A nanobody against a Tdi1 domain protein

The surface covered by this nanobody ran across strands, loops and short helices of its target, a T6SS immunity protein Tdi1 C-terminal domain-containing protein from Alphaproteobacteria. It was rich in acidic side chains, with nonpolar ones scattered among them. All structures and binding effects described here were inferred by computation, and none was observed experimentally.

Target sequence: MFETFRQNFPIESRAPTDGNPLLNTRIPGLNELLDSFGGASFKQGLYRIIRAQDLAAWNARVNLGFPEAAGRITCFGYDWQGTAFAVDSERLEEGQPGVLMFEPGTGEILEIPANIETFHDALVIENPDAALTANIYVEDWLASGGAQPAYDQCIGYKKPLFLGGEDDISNQELTDLEVYWHIMGQVMAKVKGLPPGTPVDLKGS

Starting nanobody sequence: DVQLVESGGGLVQPGGSLRLSCAASESIIRGRSMAWYRQGPGEQRELVAVINPFGIPSYADSVKGRFTISRDNAKNMVYLLMSNLRPEDTAVYYCNRYNGGPWGQGTQVTVSS

Computed backbone of the complex, before any changes:
């Protein structure tokens, strides 16, 4: 499993592990993914795979910002902007749990038409711009001399898009991943209580 | 400097159909969920339909089964096919990113019995 991913996404660095036992989940592909690639960074920080030791923290982080996902997801990876990817216990793609994408800068939860296997062995290779926003990272951020995020960093929005921030690199900065998710989660919680407005409708669907 | 252009609106009889188009700059649309909104006379702007970068749609309950959102990423276009139109669908229709951004002028849809 993951042979095409391994060929197209060579490991560039790996965060240290604490040597704790590997996960023994029943989630298809997750144990192998984290055993093979846990803590790895790919393509100058475009994509990172979560260390097994960090899963509980990642799940809690995403659930704080997106409480509607509580008890439903297990994270496995994140992109250069800190967007999290998780398996969804409530949806199937080709007979396996489907992937959800959680974007803290936009406040979106997106269904991805893939499972863990097809996400890695097909989708991120065939359509990296949709899956990982690769074109913006390469052509805008890196081309402008933007810093590559370390494992615990991302390129976050200074003003979130759901508050009318521009989707432009002038509104982006290298930031601590945990701080970014915490702040965006708090801001999302505040705006969900506001009446519907022109830039964002935060009450309802 | 025009970032969003809606078109395809017009006057139509109840039960009729229209296809709205949205030409978006790449800086607005690339890698983003796109949406159609509408604003009726004296009403707040409301979400009508959303389409994610993979082409998976969702709809407001009031339009489910009648409206179809689609996108063409190669052309930076978003579409709204409206079928079985009703007088309550009369509104100015806007496209934008799902969580906001700059607004275009919109396109007027009028359903007159």
């Amino acid at each position: 499993m993951f042979e095409t991913f391994r060929q197209n996404f060579p490991i560039e660095s790996r965060a240290p592990t604490d040597g704790n036992p590997l996960l023994n989940t029943r989630i298809p592909g997750l144990n192998e993914l984290l055993d093979s690639f846990g803590g790895a960074s790919f393509k100058q920080g475009l994509y990172r795979i979560i260390r097994a030791q960090d899963l509980a923290a990642w799940n809690a982080r995403v659930n704080l910002g997106f409480p509607e996902a509580a008890g439903r997801i297990t994270c496995f990876g994140y992109d250069w902007q800190g967007t999290a990817f998780a398996v969804d216990s409530e949806r199937l793609e080709e007979g396996q749990p489907g992937v959800l994408m959680f974007e803290p800068g936009t406040g979106e939860i997106l269904e991805i038409p893939a499972n863990i296997e097809t996400f890695h062995d097909a989708l991120v290779i065939e359509n990296p711009d949709a899956a990982l926003t690769a074109n913006i990272y390469v052509e805008d951020w890196l081309a402008s001399g933007g810093a590559q995020p370390a494992y615990d960093q991302c390129i976050g929005y200074k003003k979130p898009l759901f508050l009318g921030g521009e989707d432009d690199i002038s509104n982006q900065e290298l930031t601590d991943l945990e701080v970014y998710w915490h702040i965006m989660g708090q801001v999302m919680a505040k705006v969900k209580g506001l009446p519907p407005g022109t830039p964002v409708d935060l009450k309802g669907s | 400097d025009v970032q969003l252009v809606e078109s395809g609106g017009g006057l139509v009889q109840p039960g009729g159909s229209l296809r709205l188009s949205c030409a978006a700059s790449e800086s607005i649309i690339r890698g983003r969920s796109m949406a159609w909104y509408r604003q009726g006379p004296g009403e707040q702007r409301e979400l009508v339909a959303v389409i994610n970068p993979f082409g998976i749609p969702s709809y407001a309950d009031s339009v489910k089964g009648r409206f179809t959102i689609s996108r063409d990423n190669a052309k930076n276009m978003v579409y709204l096919l409206m079928s079985n139109l009703r007088p309550e669908d009369t509104a100015v229709y806007y496209c934008n990113r799902y969580n906001g951004g700059p607004w275009g002028q919109g396109t007027q849809v009028t359903v007159s019995s």

Residues are numbered sequentially along each chain, without an antibody numbering scheme. Each mutant was made from, and compared with, the working design, meaning the best one up to that point.

1. F54V, in the binder's CDR2, was predicted to weaken binding. Phe54 had rested against a nonpolar patch formed by target residues Ile112, Pro113, Leu123, Ala130 and Ala131, and with valine the complex could not be modelled reliably. Valine is also hydrophobic, but was probably too short to span the patch. Phe54 was kept.

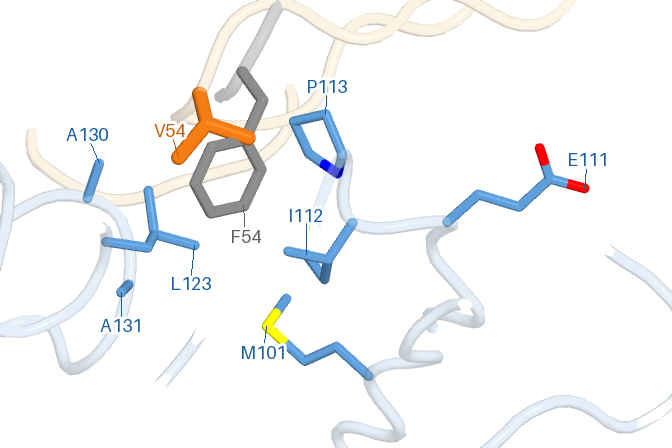
F54V is shown near target Ile112, Pro113, Leu123, Ala130 and Ala131, with the old side chain in gray, the new one in orange and target residues in blue. Throughout, dashed lines are the polar contacts of just the one model drawn; the description keeps to bonds found in a majority of the models.

2. G101R, in CDR3, was predicted to be tolerated, with essentially no change in binding. The glycine had made no lasting contact, whereas the arginine lay against target Glu166 and formed a salt bridge with it as the binder shifted. An exposed ion pair may repay little more than the cost of displacing water and ordering a long side chain. The mutation was not adopted.

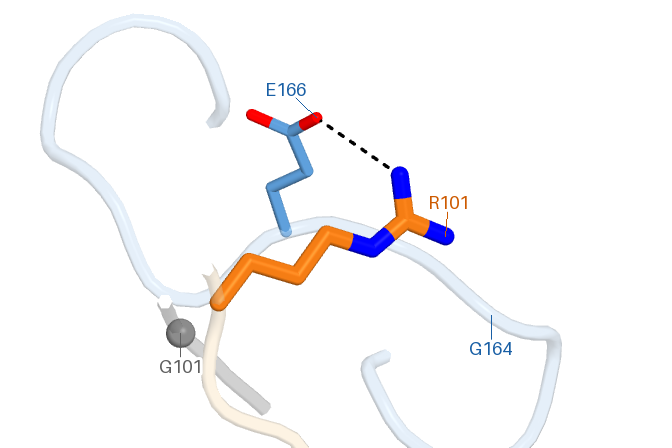
G101R is shown near target Gly164 and Glu166, with the old binder superimposed on the new pose.

3. With S58T in CDR2 and N99F in CDR3, predicted binding was much stronger. Neither serine nor threonine at binder position 58 held a steady contact. Asn99 had made a hydrogen bond to the backbone of target Thr106, while Phe99 lay against Thr106, Leu161 and Phe162. Burying this largely nonpolar surface was the likelier source of the gain, although the mutant did not separate the two changes. Both entered the working design.

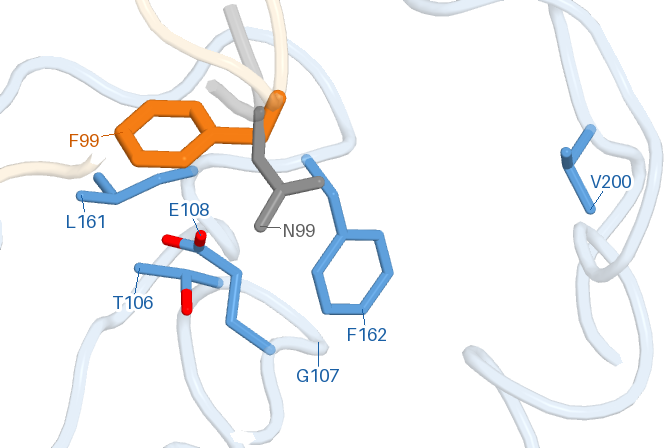
N99F is shown with target Thr106, Glu108, Leu161 and Phe162.

4. S27N in CDR1, combined with N52R in CDR2, was predicted to be severely damaging. Binder Ser27 had only grazed target Asp167, but Asn52 had made a hydrogen bond to the backbone of target Glu111. The mutant had no dependable bound arrangement. A backbone partner demands precise distance and direction, so the long arginine was the more plausible culprit, despite the acidic surroundings. Neither mutation was kept.

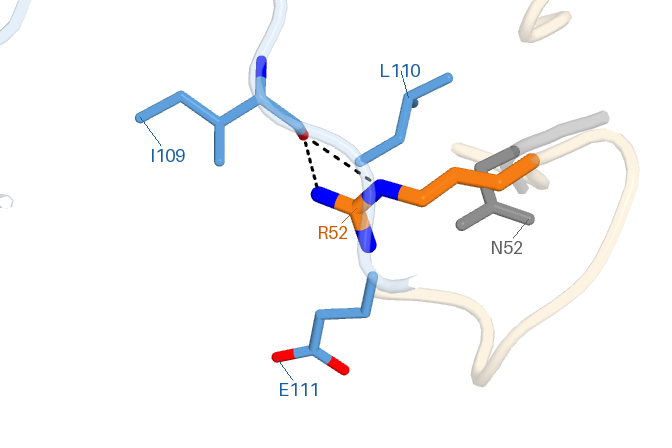
N52R is shown beside target Ile109, Leu110 and Glu111.

5. Predicted binding was also far weaker with N52L and the CDR3 mutation G100R. Leucine is close to asparagine in size, but its side chain could not supply the hydrogen bond to the target's Glu111 backbone. Binder Gly100 had just brushed target Pro196, and an arginine there might have crowded the interface or restricted the loop. With no credible model of the complex, the blame could not be divided, and both were dropped.

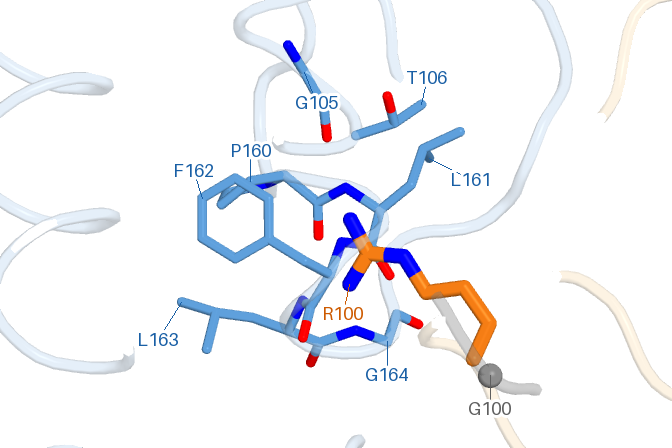
G100R is shown near target Thr106, Leu161 and Phe162, with the mutant superimposed on the earlier design's pose.

6. R30Q in CDR1 together with F99K was predicted to weaken binding greatly. Binder Arg30 had touched target Ile136 and formed a salt bridge with Asp140, while Phe99 had covered Thr106, Leu161 and Phe162. The mutant could not be placed on the target with confidence. It had given up an ion pair and put a charge where a ring met nonpolar surface, and either might have mattered. The working design was unchanged.

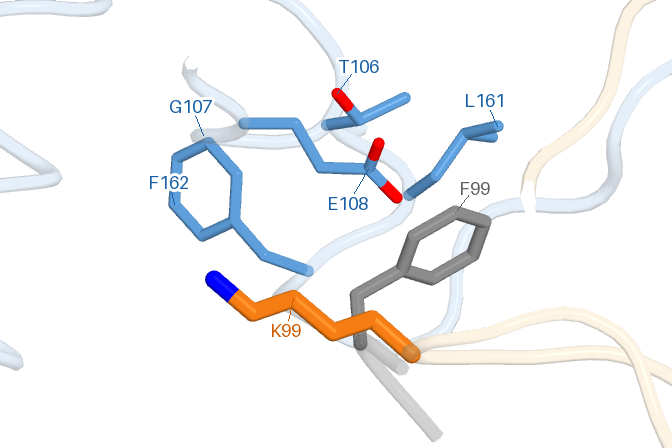
F99K is shown with target Thr106, Glu108, Leu161 and Phe162.

7. R30Q together with Y98H in CDR3 was predicted to strengthen binding. Gln30 gave up the arginine's contacts and only skimmed target Asn135. His98 lay against target Glu108, as tyrosine had, and added a hydrogen bond to it. The binder shifted, its Ile56 gaining contact with target Pro113 and its Ser33 losing a hydrogen bond to Glu108. Neither mutation could be credited alone, but the Arg30 salt bridge was evidently dispensable, which pointed to lysine as the main problem in mutant 6. Both were carried forward.

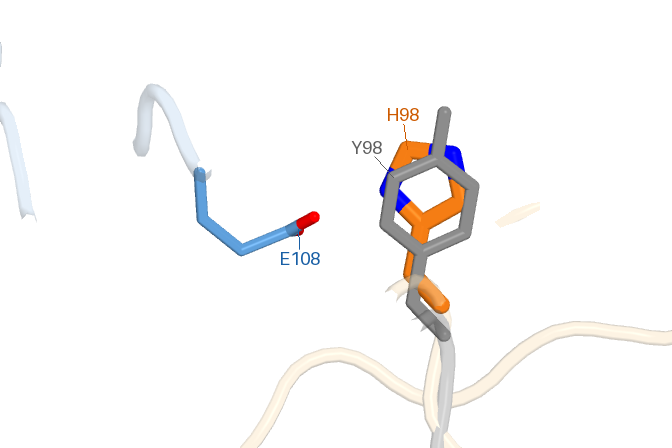
Y98H is shown beside target Glu108.

8. On its own, H98T was predicted to be highly damaging. Threonine still formed a hydrogen bond with target Glu108 but no longer packed against it. The binder moved, and its Phe54 picked up contact with target Ala131. The hydrogen bond alone thus seemed insufficient, and the flat ring common to histidine and tyrosine probably helped to seat CDR3. His98 stayed.

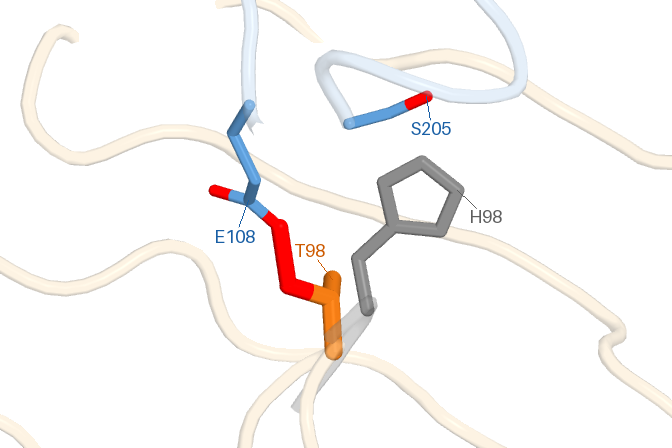
H98T is shown with target Glu108 and Ser205.

9. F54W made predicted binding much weaker. Binder Phe54 had been lodged against target Ile112, Pro113, Leu123 and Ala130, and no trustworthy complex emerged with tryptophan. The larger ring system may not have fitted. Taken with the valine result, this suggested that the patch selected for shape as well as hydrophobicity. Phenylalanine was retained.

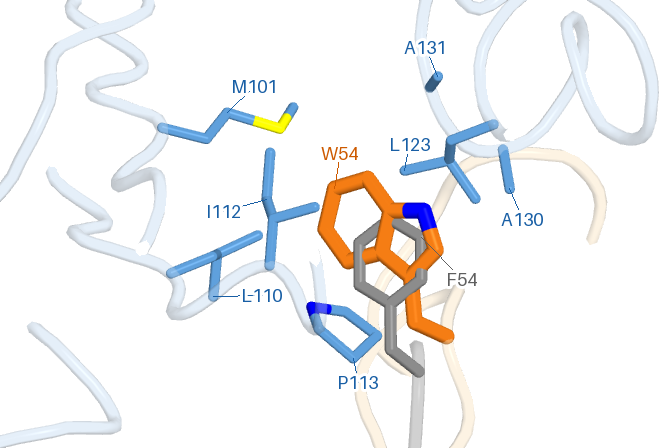
F54W is shown among target Met101, Ile112, Pro113, Leu123 and Ala130.

10. Q30R and F99N, both returns to starting residues, were predicted to weaken binding sharply. In a shifted pose, Arg30 lay against target Asn135 and formed a salt bridge with Glu139. Asn99 regained its hydrogen bond to the target's Thr106 backbone and still touched Glu108, but lost the ring's packing against Thr106 and Leu161. Binder Ser33 also recovered its bond to Glu108, and Phe54 reached Ala131. These additions apparently did not make up for the lost nonpolar contact, although the two mutations were not separated. Both were discarded.

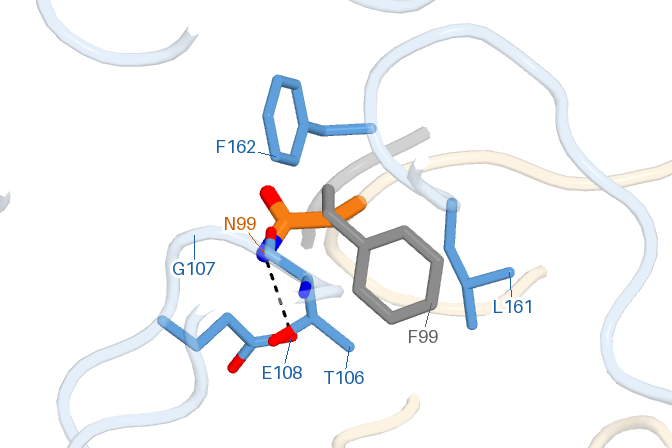
F99N is shown near target Thr106, Glu108, Leu161 and Phe162.

11. R32G, in CDR1, was predicted to be very damaging. Binder Arg32 had formed salt bridges with target Glu103 and Asp167 and a hydrogen bond with Tyr157. Glycine offered none of these, and the binder's position became uncertain. Unlike the arginines at positions 30 and 101, this one engaged several partners at once, which probably made it an anchor. It was kept.

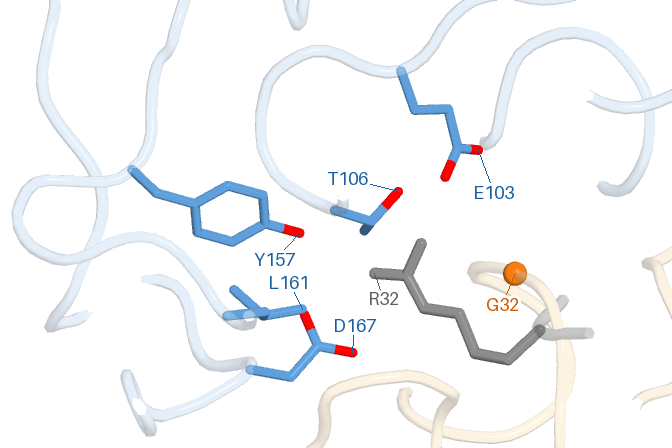
R32G is shown with target Glu103, Tyr157 and Asp167.

12. For R32E with F54W, predicted binding was far weaker. No convincing complex was found. Glutamate would have faced the like charges of target Glu103 and Asp167, while tryptophan again replaced the phenylalanine on the nonpolar patch. Since F54W alone had already produced a large predicted loss, the cost of reversing the charge could not be judged. Neither change was adopted.

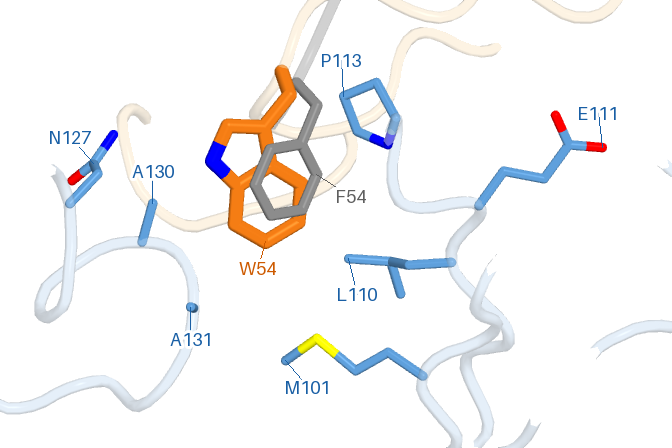
F54W is shown near target Met101, Pro113, Ala130 and Ala131, with the mutant superimposed on the earlier design's pose.

13. G31A, in CDR1, was predicted to be advantageous. Glycine had held no steady contact, whereas the alanine methyl group rested on target Thr133. The binder also shifted, so that its framework residue Asp1 lay against target Glu166 and made hydrogen bonds with the backbone of Asp167 and, through its own backbone, with Asp168. The gain may have come from the methyl contact, a stiffer loop or the new seating. Ala31 joined the working design.

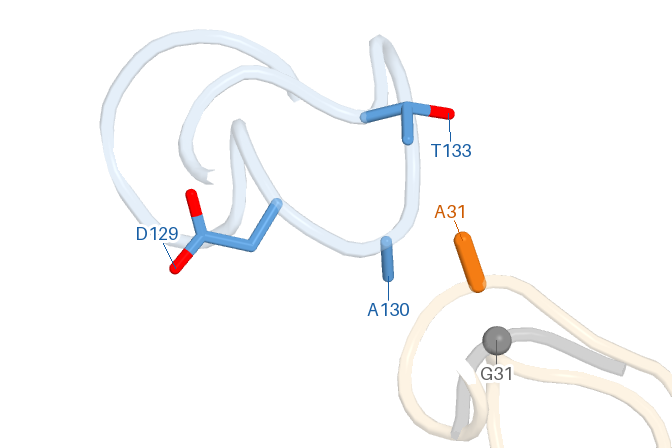
G31A is shown beside target Asp129, Ala130 and Thr133.

14. F99N, this time alone, was predicted to weaken binding. Where the phenylalanine had pressed against target Thr106, Glu108 and Leu161, asparagine made only glancing contact with these and with Phe162. Binder Arg97 gained contact with Leu161, seemingly without compensating. This isolated the value of the ring and supported the interpretation of mutants 3 and 10. Phe99 remained.

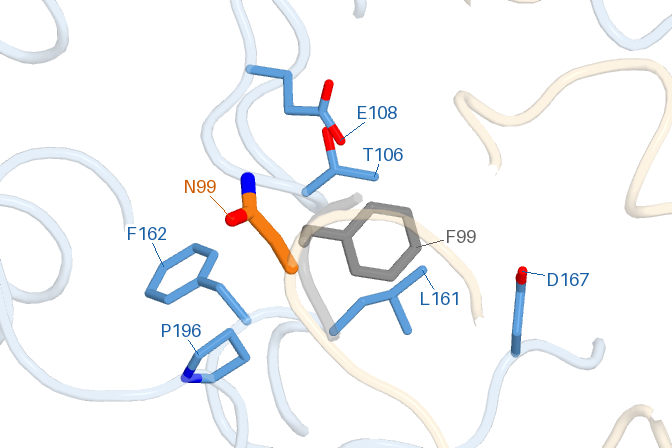
F99N is shown with target Thr106, Glu108, Leu161 and Phe162.

15. With A31S added to F99N, predicted binding was again weaker than for the working design. Ser31 kept the contact with target Thr133 and added a hydrogen bond to the Asp129 backbone, but Asn99 scarcely reached target Glu108 and Phe162. Binder Ser33 bonded to Glu108 and Arg97 met Leu161, while Asp1 lost its backbone bond to Asp168 and Ile28 lost contact with Asp167. Serine did not rescue the loss of the ring, and its own effect remained unclear. Neither mutation was retained.

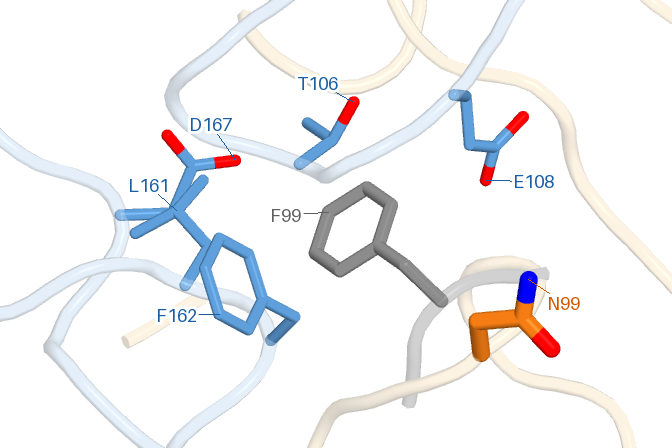
F99N is shown near target Thr106, Glu108, Leu161, Phe162 and Asp167.

16. The CDR2 pair N52Y and P53A was predicted to be strongly damaging. Binder Asn52 had bonded to the backbone of target Glu111, and Pro53 had rested on Leu110. The mutant could not be positioned reliably. A bulky tyrosine and the loss of proline's rigidity could each have disturbed the loop that presented Phe54. Both original residues stayed.

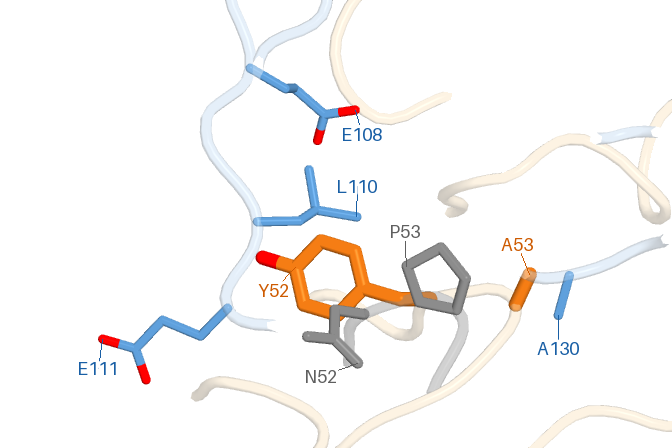
N52Y and P53A are shown with target Glu108, Leu110 and Glu111.

17. F54I was predicted to weaken binding substantially. Isoleucine still touched target Pro113, Leu123 and Ala130, but missed Met101, Ile112 and Ala131, which phenylalanine had reached. Further away, binder Arg32 lost its salt bridge to target Glu103, and Asp1 lost both its backbone bond to Asp168 and its unfavorable closeness to that residue's charge. Incomplete filling of the patch may have loosened the wider interface. Phe54 was kept.

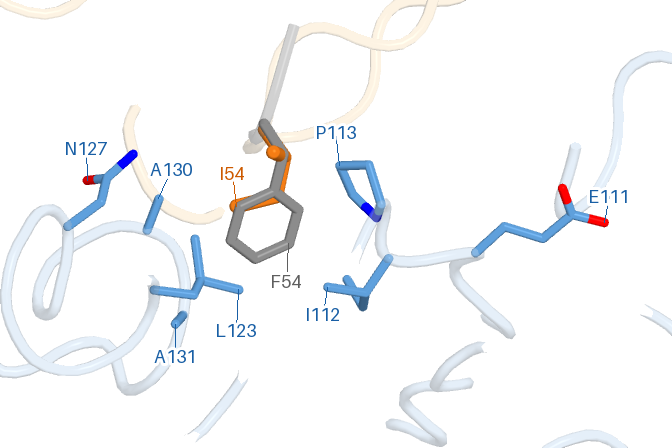
F54I is shown among target Ile112, Pro113, Leu123, Ala130 and Ala131.

The best design overall was mutant 13, carrying R30Q, G31A, S58T, Y98H and N99F. Its interface was modelled with confidence, and its predicted binding was far stronger than that of the starting nanobody.

Final nanobody sequence: DVQLVESGGGLVQPGGSLRLSCAASESIIQARSMAWYRQGPGEQRELVAVINPFGIPTYADSVKGRFTISRDNAKNMVYLLMSNLRPEDTAVYYCNRHFGGPWGQGTQVTVSS

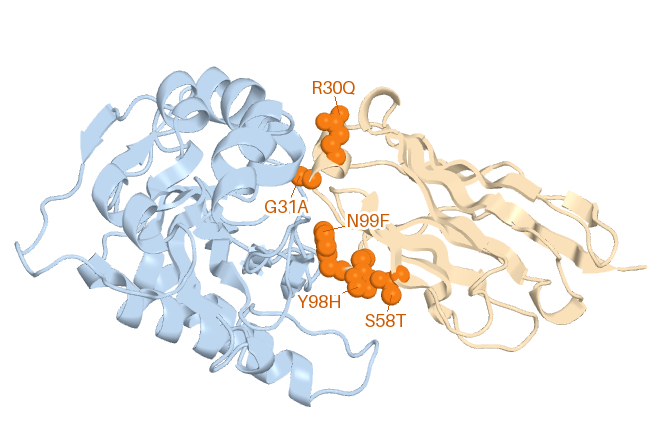
The final complex is shown with the target in pale blue, the binder in pale orange and the side chains that differ from the start as orange spheres.

The predictions favored a binder that covered the target's nonpolar patches closely and met its acidic groups at particular points. Phenylalanine was preferred at binder position 54, against the patch around target Ile112, Pro113 and Leu123, and at position 99, against Thr106, Glu108 and Leu161. Arginine at 32 suited the site formed by target Glu103, Tyr157 and Asp167, and Arg97, which was never varied, also paired with Asp167. Histidine at 98 offered target Glu108 both a ring and a hydrogen bond, and alanine at 31 supplied a small contact with Thr133. Asn52 and Pro53 appeared worth preserving beside target Glu111 and Leu110, although they were only ever changed alongside another mutation.

The predictions disfavored smaller, branched or bulkier replacements for Phe54, polar or charged replacements for Phe99, and removal of the Arg32 side chain or the ring at 98. Positive charge was not rewarded merely because the target was acidic: arginine could be spared at 30 and brought no gain at 101, and extra hydrogen bonds did not make up for lost packing.